The target is an Apea-like HEPN domain-containing protein from Alphaproteobacteria.

Target sequence: MLFEINAVSPRNFSTRKQWLQNVLDEAVDKENSTLSDMNLNSRAAALMLEAMRVFCVGNWISTLIVSQATIDAALWGEDELHGINTNKLRTDADYVWLRNRRNTILHSVPEVTPITLHDFNLENESLEKDAKRALLLTIRGLTSFLY

Starting nanobody, numbered sequentially along its chain: QVQLVESGGGLVQAGGSLRLSCAASGRTLSTNVVGWFRQAPGKEREIVGAISASGRYTYYADSVRGRVTISRDYAQNTVYLQMNSLKPEDTAVYYCAAALFWFLLVLLLEGAYDYWGQGTQVTVSS

Co-folded model of the target and the binder:
């Protein structure tokens, strides 16, 4: 048997929740100062919630995909500065990395080893690190670029 | 299994005050964001305010800002909504709800709250 579907351990969930709450707490003063001017559409807000939930249960691939989807949803139809600096979300090297990392999950990319079933069998710390980075970038991009 | 129970609702005259309580059983609320929502007859449920797990951060909707205060009592595992200068427009069923994260971009979404109370009626007479 290759896999068993198991519930997430309460300890792992709590550790991930605390890490994520610390990231959100670092953004809270900036978020509060611009909340009334923020025009984050409900689709992007829902995807942000989904990304946070799948991270806590340890779904690293899902975290990466939904994090980029959140950025895409925030940028959809938005060329204006309604509290989000869309130019940085499109062109900054960190956000280029996030888009490229999502693409290596979804598509064949020359010279890049694709994610396979083998990666699940090996306890993938690299995927966890990428998921943390993706979520951090998404939270910062939606809050730190408001000015 | 967490159960949330609101109490303290009732009939009050305009200009009066009322304190609602949200008590949890089964698990502590000390690690949760608690939000208060209300639903007037024929209207959509709306946020009234929220308090972070640490109690350090609060949010209040514009319709109630300056008239309500949310506080926590960790020893009693209870969150309070103090409402002052009550108006007939404040008549509604009031719900408490618990969420995992303090993140204002999503705290207005009902879907961010994993546990809900049954509600308590507040009626403000003219």
């Amino acid at each position: 048997m290759l896999f068993e579907i198991n519930a997430v351990s309460p300890r792992n969930f709590s550790t991930r929740k605390q890490w994520l709450q610390n990231v959100l707490d670092e953004a809270v003063d900036k978020e509060n100062s611009t909340l009334s001017d923020m025009n984050l559409n409900s689709r992007a807000a829902a995807l942000m919630l989904e990304a946070m939930r799948v991270f806590c249960v340890g779904n690293w691939i899902s975290t990466l995909i939904v994090s980029q989807a959140t950025i895409d949803a925030a940028l959809w139809g938005e060329d204006e500065l309604h509290g989000i600096n869309t130019n940085k979300l499109r062109t900054d090297a960190d956000y280029v990395w996030l888009r490229n990392r999502r693409n290596t999950i979804l598509h064949s990319v020359p010279e890049v080893t694709p994610i396979t079933l083998h990666d699940f069998n090996l306890e993938n710390e690299s995927l966890e690190k990428d998921a943390k980075r993706a979520l951090l970038l998404t939270i910062r991009g939606l809050t730190s670029f408001l000015y | 299994q967490v159960q949330l129970v609101e109490s303290g609702g009732g009939l009050v005259q305009a200009g009066g005050s009322l304190r609602l309580s949200c008590a949890a059983s089964g698990r502590t609320l000390s690690t949760n964001v608690v939000g208060w929502f209300r639903q007037a007859p024929g209207k959509e449920r709306e946020i009234v305010g929220a308090i972070s797990a640490s109690g350090r951060y609060t949010y209040y909707a514009d319709s109630v800002r300056g008239r309500v205060t949310i506080s926590r009592d960790y020893a009693q595992n209870t969150v309070y909504l103090q409402m002052n200068s009550l108006k007939p427009e404040d008549t509604a069923v009031y719900y408490c709800a618990a969420a995992l994260f303090w993140f204002l971009l999503v705290l207005l979404l009902e879907g961010a709250y994993d546990y809900w109370g049954q509600g308590t009626q507040v009626t403000v007479s003219s």

Every structure here, and every effect of a sequence change, is a computed prediction rather than a measurement.

What is the predicted effect on binding of F101E, in the binder's CDR3 loop? The starting design, our template, has no reliable placement on the target, so the contacts of its F101 are unknown.

Result: Unfavourable; binding is predicted to suffer, and the template stays. The mutant cannot be placed reliably either, so no contacts explain the loss.

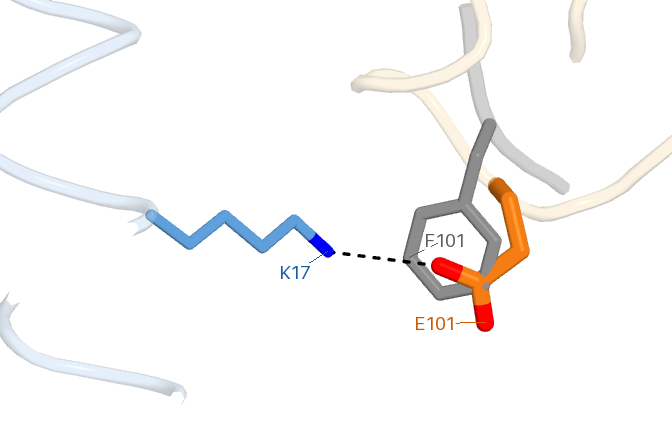
F101E near target K17, with the old binder laid onto the new pose; the old side chain is gray, the new one orange and the target's residues blue. Throughout, dashed lines are the polar contacts of just the one model drawn; the text goes by what most predictions agree on, which may be fewer bonds.

Do L104P and G111L together enhance predicted binding? Both lie in CDR3, and neither old residue has known contacts.

Result: Yes, predicted binding is greatly enhanced, and this mutant becomes the template. It adopts a well-defined pose, with P104 against target V28 and L35. Binder L111 meets target A46 and L49 and forms a backbone hydrogen bond with R53. Proline may stiffen the loop while leucine adds hydrophobic surface, but their contributions cannot be separated.

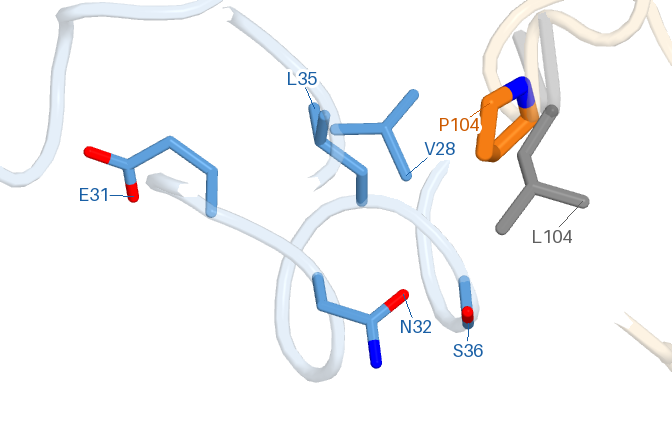
L104P with target V28, E31, N32, L35 and S36.

Does the CDR3 pair V106M and D114E represent an improvement? V106 rests on target A45, M48 and L49, while D114 forms a salt bridge with target R53.

Result: No, a large predicted regression. M106 touches target M48, L49 and M52, and E114 keeps the salt bridge. Elsewhere, binder Y57, L105 and L111 lose their packing against target V28, L35 and A46, respectively. Either longer side chain may push the binder out of its seat.

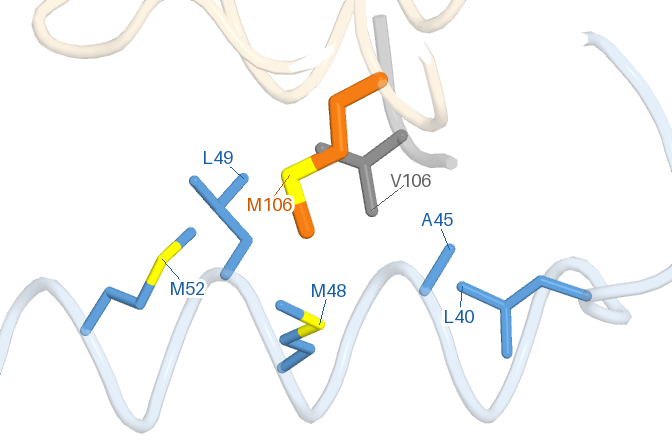
V106M with target L40, A45, M48, L49 and M52.

With F103L and D114H in CDR3, should we expect a stronger binder than the template, or a weaker one? F103 sits among target L24, M48, I139 and T143, and D114 pairs with target R53.

Result: A much weaker one, by prediction. L103 keeps target L24 but trades its other partners for L49 and M52, and H114 only grazes target R53. Other contacts rearrange, with binder L100 leaving target F13 and binder F101 leaving target C56. The missing ring, the missing salt bridge or both could be responsible.

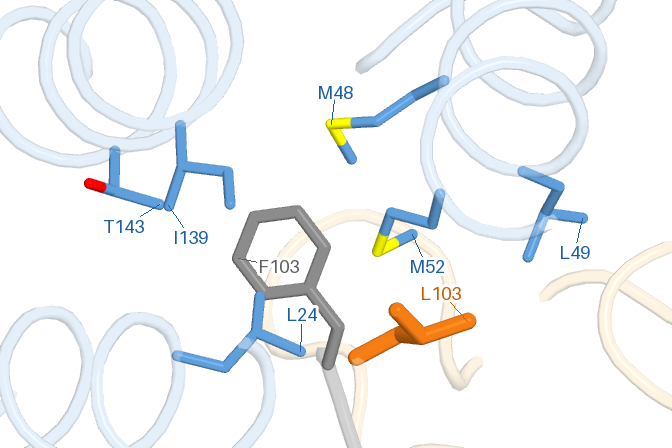
F103L with target L24, M48, L49, M52, I139 and T143.

Does A112G damage the interface? This CDR3 alanine lies against target L49.

Result: Yes, binding is predicted to suffer. G112 just brushes target L49 and R53, and binder L105 loses target L35. Even a methyl group seems useful here, either by covering the target's leucine or by keeping the loop less flexible than glycine does.

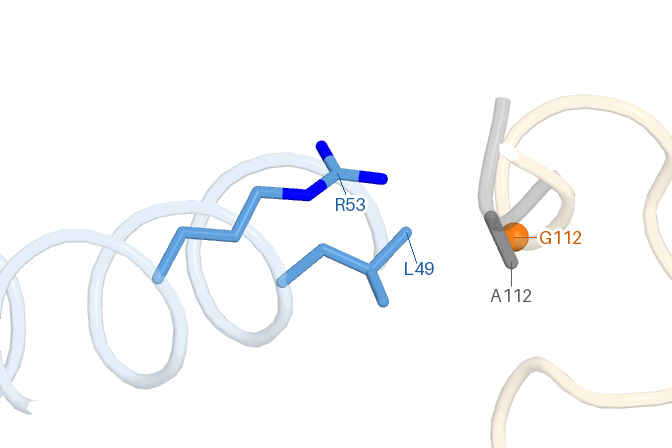
A112G with target L49 and R53.

Can a mutant carrying W102A and F103W in CDR3 be expected to out-bind the template? W102 makes a backbone hydrogen bond to target Q21, and F103 contacts target L24, M48, I139 and T143.

Result: No, it is predicted to fall far short. A102 keeps the backbone bond, while W103 meets target L24, L40, M48, I139 and L142 and hydrogen-bonds to T143. Yet binder T31 loses its bond to target K17, and binder R56 and Y57 lose theirs to target D29. The pair may shift the binder, gaining local packing at the expense of polar contacts in other loops.

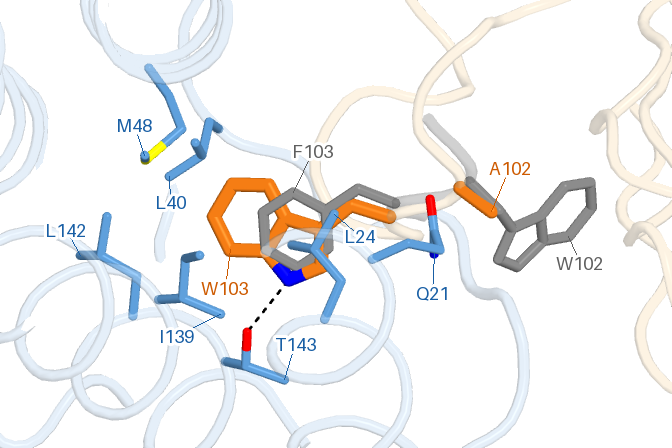
F103W and W102A with target Q21, L24, L40, M48, I139, L142 and T143.

How would you characterise the effect of Y57R? This CDR2 tyrosine leans on target V28 and hydrogen-bonds to D29.

Result: Favourable; predicted binding improves, and the replacement joins the template. R57 forms a salt bridge with target D29, while binder R56 gives up its own, and binder F103 gains target V28. A long, positively charged side chain probably suits this acidic stretch of helix better than tyrosine does.

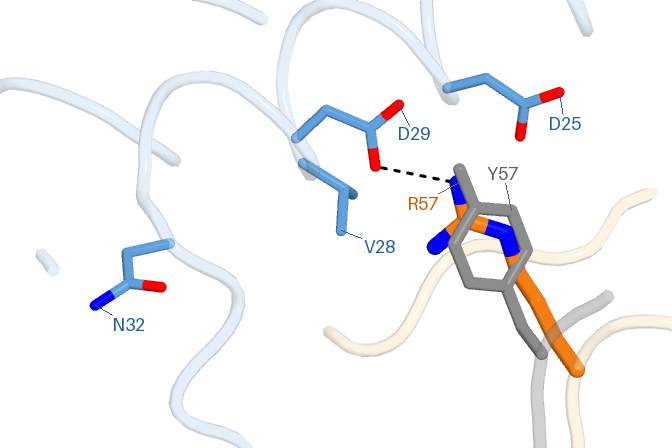
Y57R with target D25, V28, D29 and N32.

Do V106L and L108G, both in CDR3, enhance modelled binding? V106 now touches target A45 and L49, while L108 has no consistent partner.

Result: Yes, modelled binding is enhanced, and both are carried forward. L106 covers the same target residues, and G108 skims target N39. Binder Y59 and P104 gain target S36, although binder D62 comes near the like-charged target D37 and binder L111 loses its bond to target R53. Leucine may fill its site better, or glycine may ease the loop's turn; neither is tested alone.

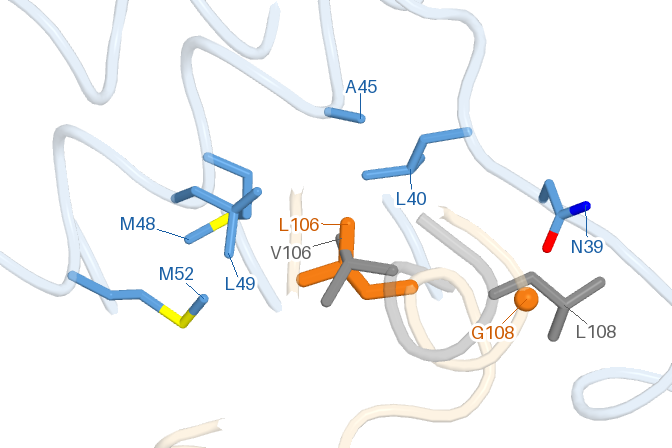
V106L and L108G with target N39, L40, A45, M48, L49 and M52.

Is R57Y in CDR2, combined with G108F in CDR3, an improvement? In this template R57 forms salt bridges with both target D25 and D29, and G108 hardly reaches target N39.

Result: No, a predicted regression. Y57 offers just a hydrogen bond to target D29. F108 settles against target N39, but binder L105 loses its backbone pairing with target L40. The lost salt bridges are a plausible cause, consistent with the earlier gain from Y57R, though bulk at 108 may contribute.

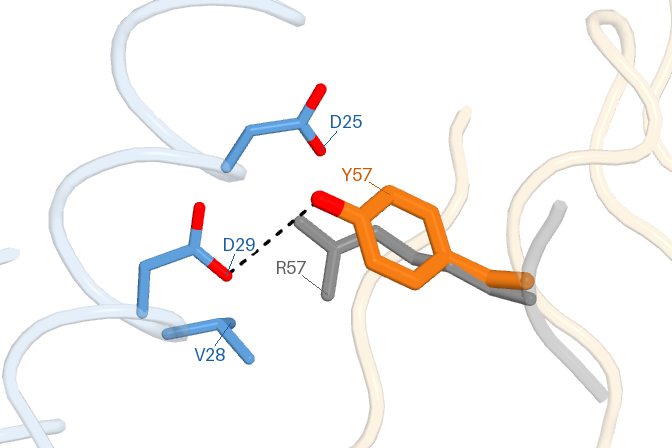
R57Y with target D25, V28 and D29.

Is a mutant with R57Y and L106K predicted to be stronger or weaker than the template? R57 pairs with target D25 and D29, and L106 lies on target A45 and L49.

Result: Far weaker, in the prediction. Y57 makes only glancing contact with the two aspartates, and K106 touches target S42 and A45, leaving L49. Binder F101 also loses target Q21 and L24. Beyond the cost of the salt bridges, a charged lysine probably fits poorly on this hydrophobic patch.

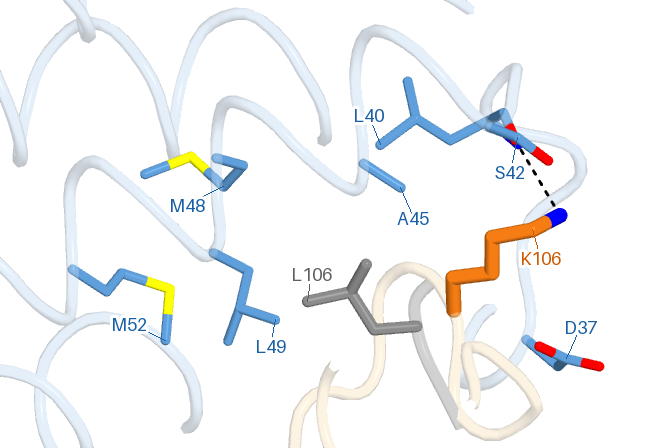
L106K with target D37, L40, S42, A45, M48, L49 and M52.

Would F101L harm the interface? This CDR3 phenylalanine now nestles among target K17, L20, Q21, L24, M52 and C56.

Result: Yes, binding is expected to suffer. L101 retains target L20, Q21, L24 and M52 but no longer reaches K17 or C56, and binder F103 exchanges target V28 for M48. Leucine is hydrophobic too, but apparently too small to span the site as the ring does.

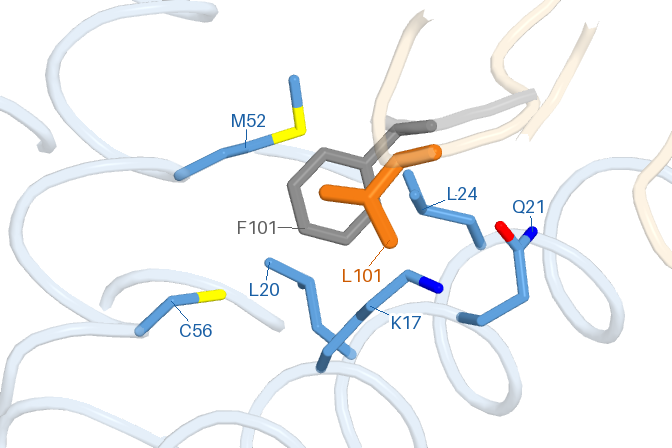
F101L with target K17, L20, Q21, L24, M52 and C56.

Can the CDR3 double mutant L109F and L111F beat the template? L109 contacts target N39, and L111 contacts target A45 and L49.

Result: No, predicted binding is roughly tied, and the template stays. F109 moves to target S42 and A45, and F111 adds target A46. Meanwhile binder F101 loses target Q21, binder A112 loses target L49, and the backbone bond between binder L105 and target L40 disappears. The gains and losses may simply cancel.

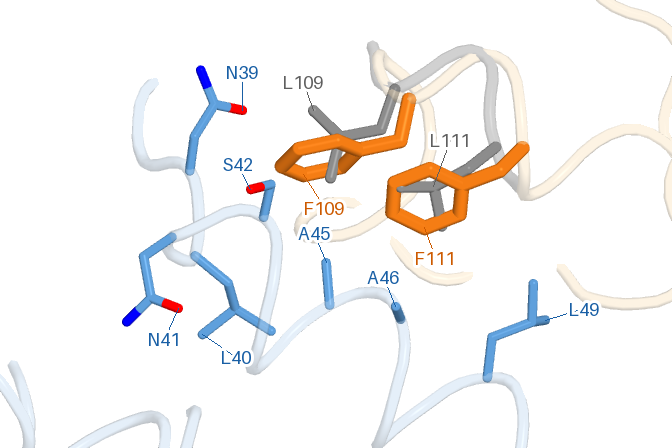
L111F and L109F with target N39, L40, N41, S42, A45, A46 and L49.

What effect does T31D have? This CDR1 threonine makes a backbone hydrogen bond to target K17.

Result: Neutral; computed binding is about the same, and the replacement is not kept. D31 makes the same bond and adds no salt bridge with the lysine. A contact made through the backbone presumably depends little on the side chain.

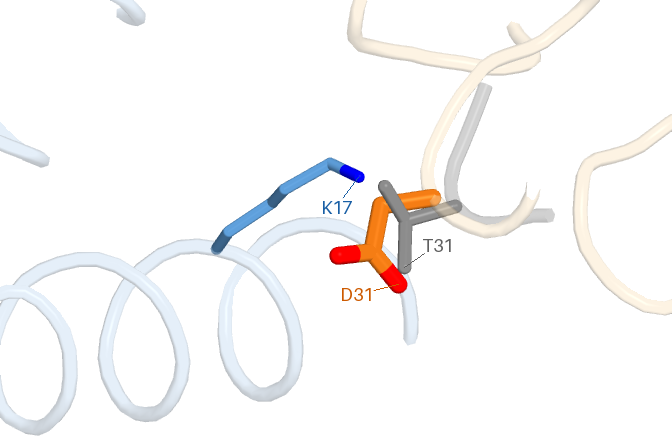
T31D with target K17.

Do R57K in CDR2 and G108D in CDR3 enhance predicted binding? R57 bridges target D25 and D29, while G108 lightly touches target N39.

Result: No, they reduce predicted binding. K57 pairs with target D25 alone, and D108 finds no stable partner. Binder P104 and L109 lose target S36 and N39, respectively, and binder L105 loses its backbone bond to target L40. Lysine may be unable to span both acids as arginine's broad tip does, and aspartate may disturb the loop.

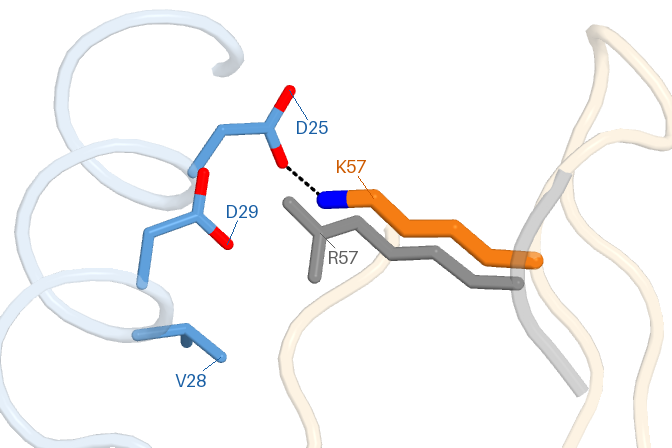
R57K with target D25, V28 and D29.

Do F101W and A112E in CDR3 amount to an improvement? F101 fills the site lined by target K17, L20, Q21, L24, M52 and C56, and A112 touches target L49.

Result: No, a severe predicted regression. The mutant has no dependable placement, so there are no new contacts to explain the result. Tryptophan might overfill its site, or glutamate might put a charge against the target's leucine.

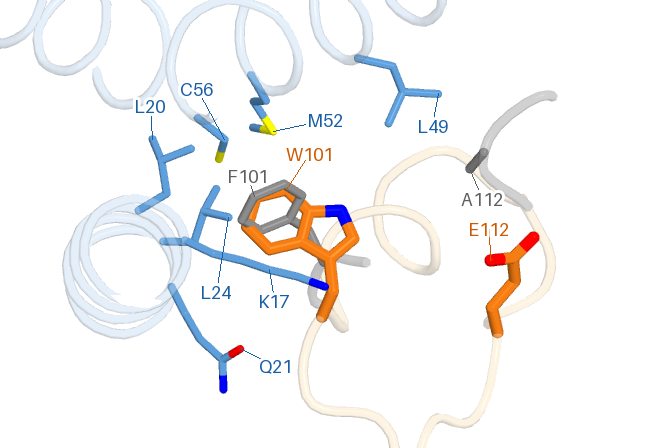
F101W and A112E with target K17, L20, Q21, L24, L49, M52 and C56.

The best design overall carries Y57R, L104P, V106L, L108G and G111L. Its interface is modelled with confidence, and it is predicted to bind far better than the starting nanobody.

Final sequence: QVQLVESGGGLVQAGGSLRLSCAASGRTLSTNVVGWFRQAPGKEREIVGAISASGRRTYYADSVRGRVTISRDYAQNTVYLQMNSLKPEDTAVYYCAAALFWFPLLLGLELAYDYWGQGTQVTVSS

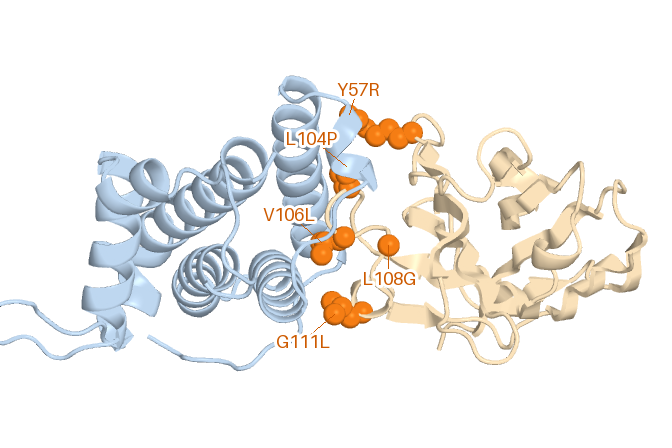
The whole final complex, with the target pale blue, the binder pale orange and the side chains that differ from the start as orange spheres.

What, then, does this target want from a binder? The predictions favour a largely hydrophobic CDR3 laid across its helices. Phenylalanine is the best residue tried at binder position 101, reaching from target K17 to C56. Binder F103 covers target L24, V28 and T143 and seems worth keeping, though it was only replaced alongside other changes. Binder P104, on target V28, L35 and S36, arrived with L111 in the largest gain. Binder L106, L111 and A112 gather around target L49, where nonpolar side chains appear to fit. Binder L105, never varied, contacts target L35, M38, L40, L142 and Y147 and pairs its backbone with that of L40.

Around this core, the predictions favour complementary charges: arginine at binder position 57 for target D25 and D29, and probably aspartate at 114 for target R53. Glycine may help at binder position 108, while aspartate at 31 and paired phenylalanines at 109 and 111 are tolerated without benefit.

The predictions argue against shrinking binder F101 or A112, or returning R57 to tyrosine. Less certainly, since the evidence comes from double mutants, they discourage charges at binder positions 106 and 112, methionine at 106, and tryptophan at 101 or 103. Extra contacts at one position appear to be worth little if the rest of the interface loosens.